Side-chain requirements of a minibinder for a Patescibacteria dehydrogenase

The starting design was a 67-residue minibinder modelled against a prephenate dehydrogenase/arogenate dehydrogenase family protein from a Patescibacteria bacterium. All structures and binding changes were computed, not measured.

Target sequence, possibly a single domain: MKTKQKTPKPLIGIIGGNGKMGMWFKKFFENLGFEILISGTRTTLTNIELAKKADIVIVSVPIQKTIEVIKEVRKNVKKDALL

Starting binder: SSRYNLIVAIGSADMSDEAKEALGREIAEELEAARDGDSPLRDFRLRERERDGNTLWMRFEFEADDD

The two are predicted to dock like this:
Amino acid sequence: MKTKQKTPKPLIGIIGGNGKMGMWFKKFFENLGFEILISGTRTTLTNIELAKKADIVIVSVPIQKTIEVIKEVRKNVKKDALL
Amino acid sequence: SSRYNLIVAIGSADMSDEAKEALGREIAEELEAARDGDSPLRDFRLRERERDGNTLWMRFEFEADDD
């Protein structure tokens, strides 16, 4: 009889996750069973460190800041994108 | 109210392209369900989806109250 091993859920990092909408998204994804990392103002984990650790990076930003934030995240998402 | 982008980047090398797409659909469906219920998300919709190397990028737009 075979035992089926459960695969772990991907790690989610939320940039700006200590803001109002970020906290809502954090609870939302926790309720779906994901483990969550947070970065933002006052966090010891930096956005760059978060982007390198997480399997999924999530950012909620006002529209005016979109281009700036996307450029930062693209540079730092796990380097496996080069493979 | 103000307009926001939600950026979701799925970049795990250990996930197949198919698994990333399935996860992205699951995330979008769950957020859309929340939008249709009691949540702060209004006018939430997917605007762009793009593959860039191993990373699946999704950009959603939404409105939320200014509180």
């Amino acid at each position: 009889m075979k035992t089926k091993q459960k695969t772990p859920k991907p790690l989610i990092g939320i940039i700006g996750g200590n803001g109002k909408m970020g906290m809502w998204f954090k609870k939302f994804f926790e309720n779906l069973g994901f483990e969550i990392l947070i970065s933002g103002t006052r966090t010891t984990l930096t956005n760059i460190e978060l982007a390198k650790k997480a399997d999924i990076v999530i950012v909620s930003v006002p529209i005016q800041k979109t281009i700036e934030v996307i450029k930062e995240v693209r540079k730092n998402v796990k380097k496996d994108a080069l493979l | 109210s103000s307009r926001y982008n939600l950026i979701v980047a799925i970049g795990s090398a250990d996930m197949s392209d198919e698994a990333k797409e399935a996860l992205g659909r699951e995330i979008a469906e769950e957020l859309e369900a929340a939008r249709d219920g009691d949540s702060p998300l209004r006018d939430f919709r997917l605007r762009e989806r793009e593959r860039d190397g191993n990373t699946l990028w999704m950009r959603f737009e939404f409105e939320a109250d200014d509180d």

The binder's first strand paired with the target strand running through V57, V59 and V61. Its helix, the following loop and F62 covered a helical target surface bearing M21, W24, F25 and F28, while binder E50, D52 and W57 gathered around target R74. Below, residues belong to the binder unless assigned to the target, and the parent sequence is the best design at that point.

The N5E+L23M+N54D variant's predicted binding paralleled that of the parent sequence, which was retained. On the first strand, E5 lost the hydrogen bonds that N5 had made to target V61 and T66, while M23 in the helix added contact with target P10. These changes may have offset each other.

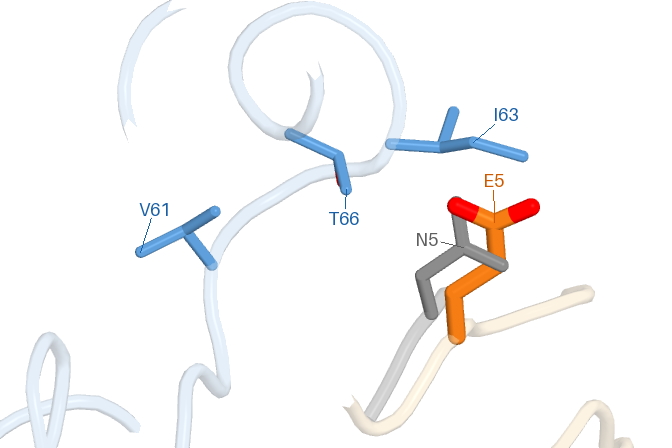
N5E beside target V61, I63 and T66, with the old side chain gray, the new one orange and target residues blue. The close-ups each come from a single predicted structure, whose polar contacts are dashed; the discussion ignores those that don't recur across predictions.

S39V+W57Q brought a loss in predicted binding and was set aside. V39 still lay against target W24, but Q57, on the third strand, gave up the tryptophan's packing against target V73, R74 and V77, and both salt bridges to target R74 disappeared. Removal of the broad aromatic ring was the likelier cause.

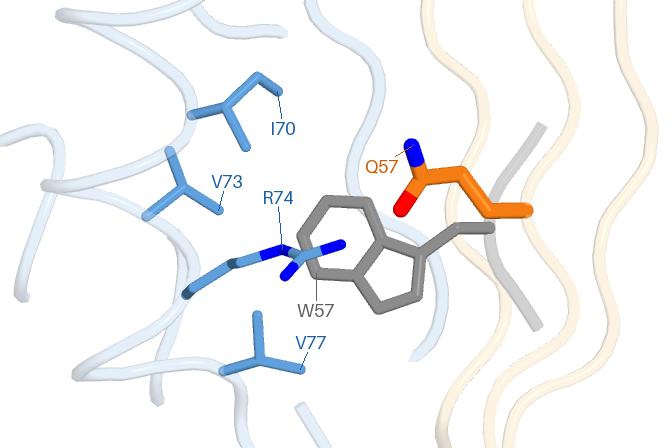
W57Q with target I70, V73, R74 and V77.

For A9G+I10M+L23H, predicted binding was steady, and the parent sequence stood. G9 kept the backbone hydrogen bond to target V57, which requires no side chain, and M10 supplied another hydrophobic contact with target I56. H23 exchanged target F34 and I56 for target P10.

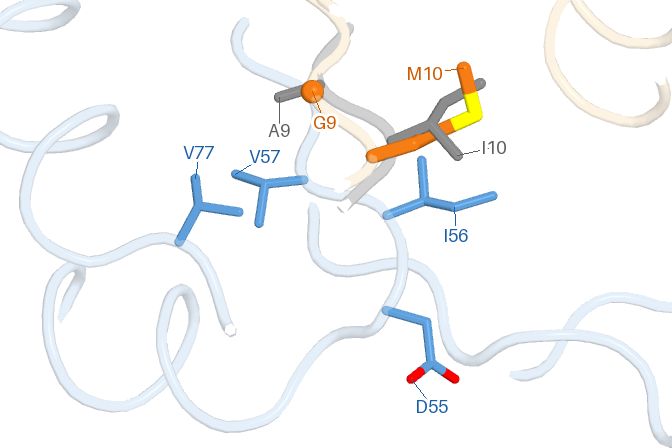
A9G+I10M with target D55, I56, V57 and V77.

Compared with the parent sequence, the binder carrying L6E+I27F showed a loss of predicted affinity and was dropped. E6, on the first strand, hydrogen-bonded to target S60 but remained against target F25 and I58, where burying a carboxylate was probably costly. In the helix, F27 reached beyond target F29 to additional hydrophobic residues, although its own effect could not be separated.

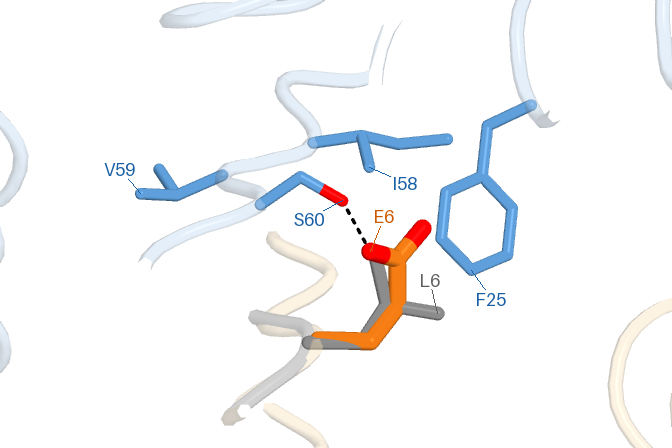
L6E with target F25, I58, V59 and S60.

Applied to this binder, V8I+G11S was predicted to benefit binding, and the variant became the parent sequence. I8 lay against target I58 as valine had, S11 preserved the backbone hydrogen bond to target D55, and I7 gained contact with target V59, while L6 and L23 lost some packing. The larger isoleucine may have fitted better, or serine may have stiffened the loop, but the contacts did not settle this.

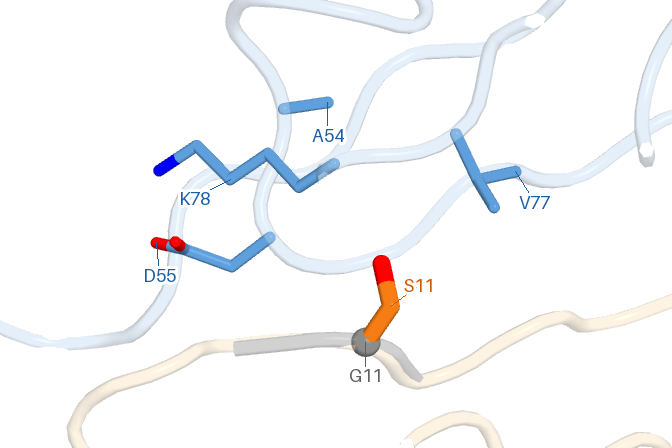
G11S with target A54, D55, V77 and K78.

Against the new parent sequence, K20E+D65S was predicted to leave binding essentially unchanged and was not kept. Neither the helix position nor the one near the C terminus held a persistent target contact before or after, which probably explained why their charges mattered little.

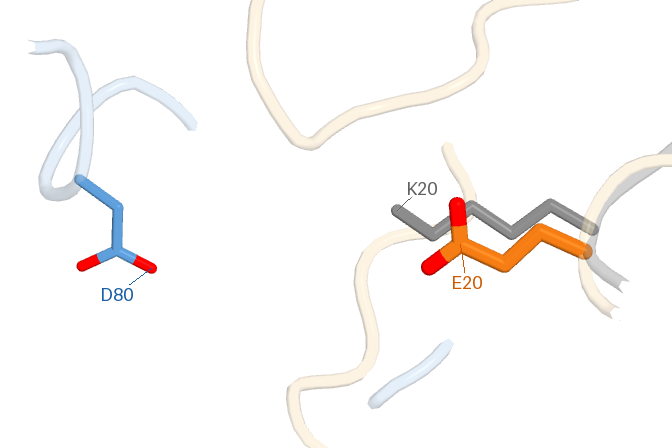
Binder K20E with target D80.

The L6Y+D14E+A64T variant greatly underperformed the parent sequence in predicted binding. Where L6 had contacted target F25, Y6 also met target I58 and S60, but neighbouring I7 lost its contact with target V59. E14 stayed clear of the target, and T64 rested on target M21. The tyrosine may have crowded the paired strands despite making more contacts itself.

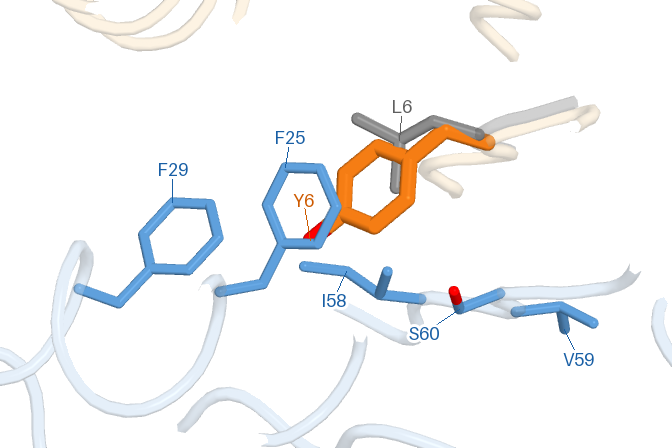
L6Y with target F25, F29, I58, V59 and S60.

D14N+S39T+D65K made no appreciable difference to modelled complex formation, so the parent sequence remained. All three mutations lay in loops. N14 made no lasting contact, T39 met target W24 as serine had, and K65 only grazed target K20.

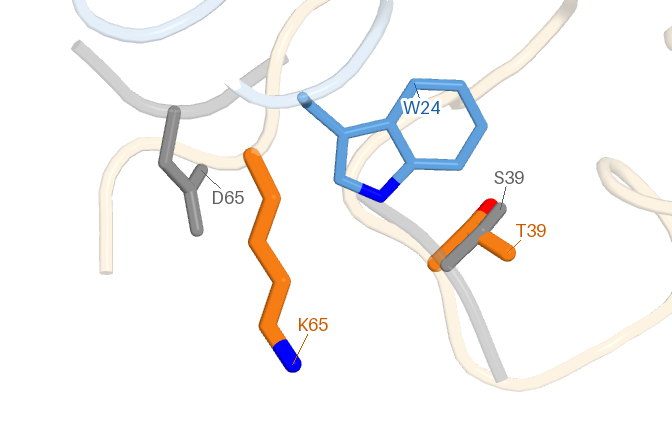
S39T+D65K with target W24.

For N5M+L6Y+P40V, predicted binding was far lower. V40 preserved the proline's contacts with target M21 and W24, but the first strand lost its backbone hydrogen bonds to target V61 and I63, and Y6 again pressed against target F25, I58 and S60. Because the N5E variant had tolerated losing the same bonds, suspicion fell on the tyrosine.

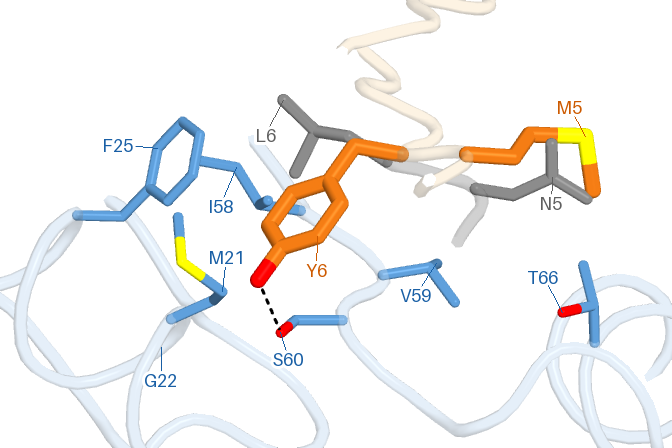
N5M+L6Y with target M21, F25, I58, S60 and T66.

Relative to the parent sequence, the binder carrying S12T+L31R showed a large loss of predicted affinity. The variant could not be placed reliably on the target, so its contacts were unknown. L31 had joined the helix to target F25 and F28, and a charged arginine plausibly suited that hydrophobic site poorly. S12T was a milder change beside target D55.

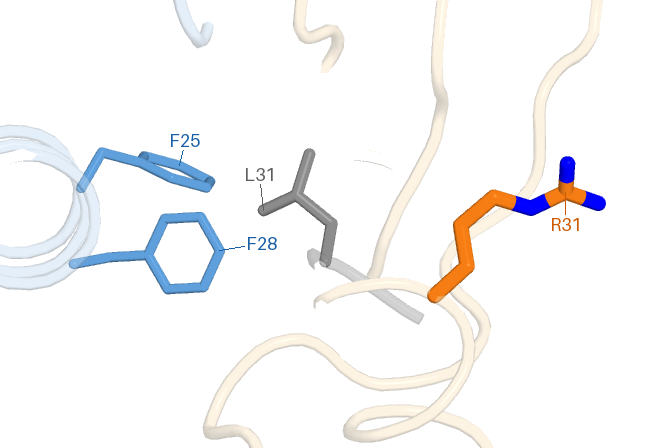
L31R with target F25 and F28, the variant superimposed on the pose of the parent sequence.

S12D+N54S was predicted to be neutral for binding and was not adopted. In its loop, D12 gained a backbone hydrogen bond to target D55 but brought two negative charges together, perhaps cancelling the benefit. Position 54 remained without a stable contact.

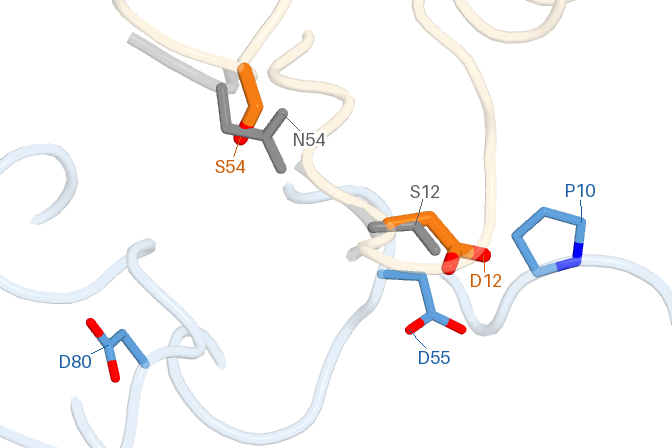
S12D+N54S with target P10, D55 and D80.

S39G+N54S+R59L was predicted to make a better binder, and all three mutations entered the parent sequence. G39 gave up contact with target W24, S54 brushed target A81 and L82, and L59, on the third strand, only skimmed target T66, as arginine had. Elsewhere, L6 regained target S60 and E50 lost its salt bridge to target R74. These contacts offered no clear explanation for the gain.

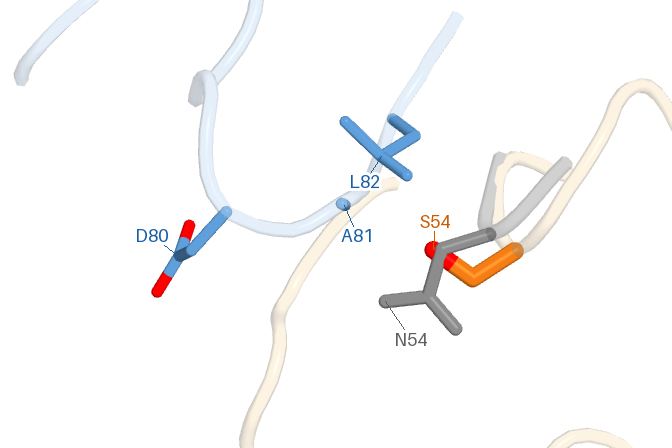
N54S with target D80, A81 and L82.

The S12N+D52M+S54I variant roughly matched the parent sequence in predicted binding and did not replace it. On the second strand, M52 traded a salt bridge for packing against target R74, suggesting that the charge pair was replaceable. N12 hydrogen-bonded to target D55, and I54 reached target K79.

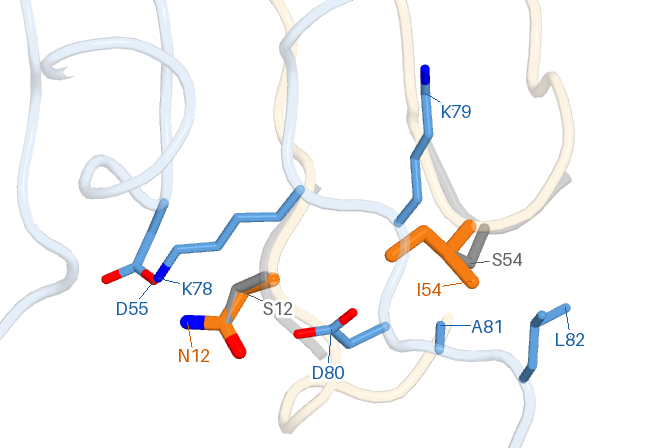
S12N+S54I with target D55 and the target loop from K78 to L82.

L6S+A13Q+L59V caused a large loss in predicted binding. S6 retained only a glancing contact with target F25, and L41 lost its own packing against that ring. Positions 13 and 59 had been marginal contacts, so a gap left by the small, polar serine seemed the most plausible cause.

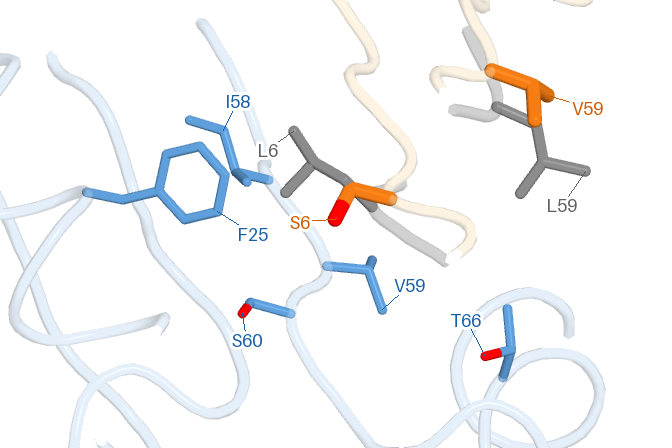
L6S+L59V with target F25, I58, V59, S60 and T66.

For A9E+L23Q+F62E, computed binding was much lower. E9 formed a salt bridge with target R74 and Q23 added target F34, but E62, on the third strand, lost the phenylalanine's packing against target M21 and F25. L31 also parted from target F25. The new charge pair apparently could not compensate for disrupting this hydrophobic cluster.

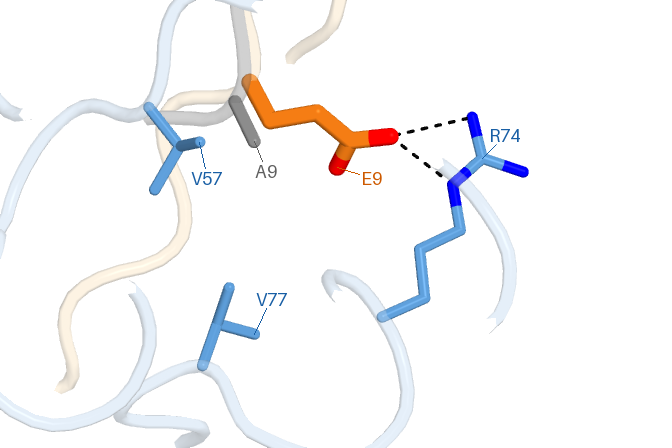
A9E with target V57, R74 and V77.

Compared with the parent sequence, the binder carrying I10Y+D67N showed no clear change in predicted affinity and was not retained. Y10 lay against target I56, as isoleucine and methionine had, suggesting room for varied side chains. Terminal N67 made a backbone hydrogen bond to target K20 without evident benefit.

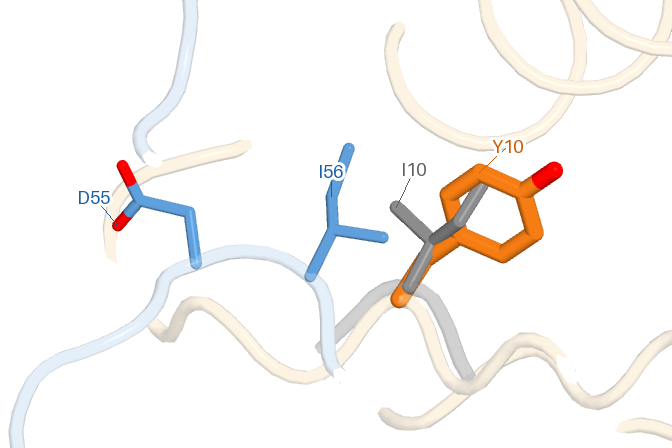
I10Y with target D55 and I56.

The best design overall carried V8I+G11S+S39G+N54S+R59L. Its interface was modelled with confidence, and it was predicted to bind better than the starting design.

Final binder: SSRYNLIIAISSADMSDEAKEALGREIAEELEAARDGDGPLRDFRLRERERDGSTLWMLFEFEADDD

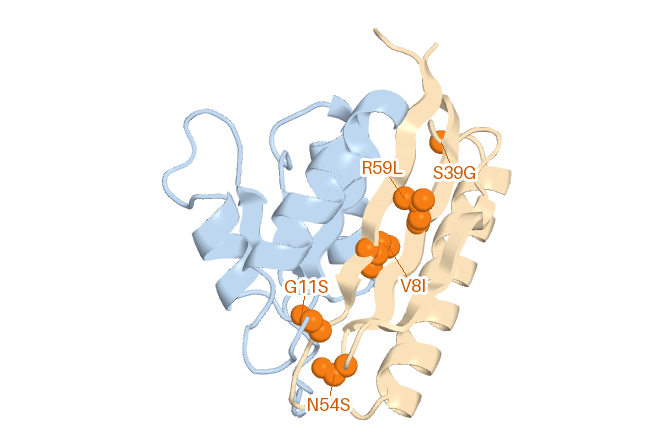
The final complex, with the target pale blue, the binder pale orange and side chains that differ from the start as orange spheres.

Taken together, the predictions favored a binder strand paired along target D55 to I63, with hydrophobic side chains at positions 6 to 8 and a hydrophobic cluster around target F25. That cluster drew on a medium-sized aliphatic residue at 6, leucines at 31 and 41 and an aromatic ring at 62, while tryptophan at 57 covered target I70, V73 and R74. They also favored I8 with S11, and G39 with S54 and L59, although no mutation was tested alone. Positions 10, 12, 23, 52 and 65 accepted varied chemistry. The changes to avoid, as inferred from the combined mutations, were a charged, small polar or bulky aromatic residue at 6, charge at 31 or 62, and loss of the ring at 57.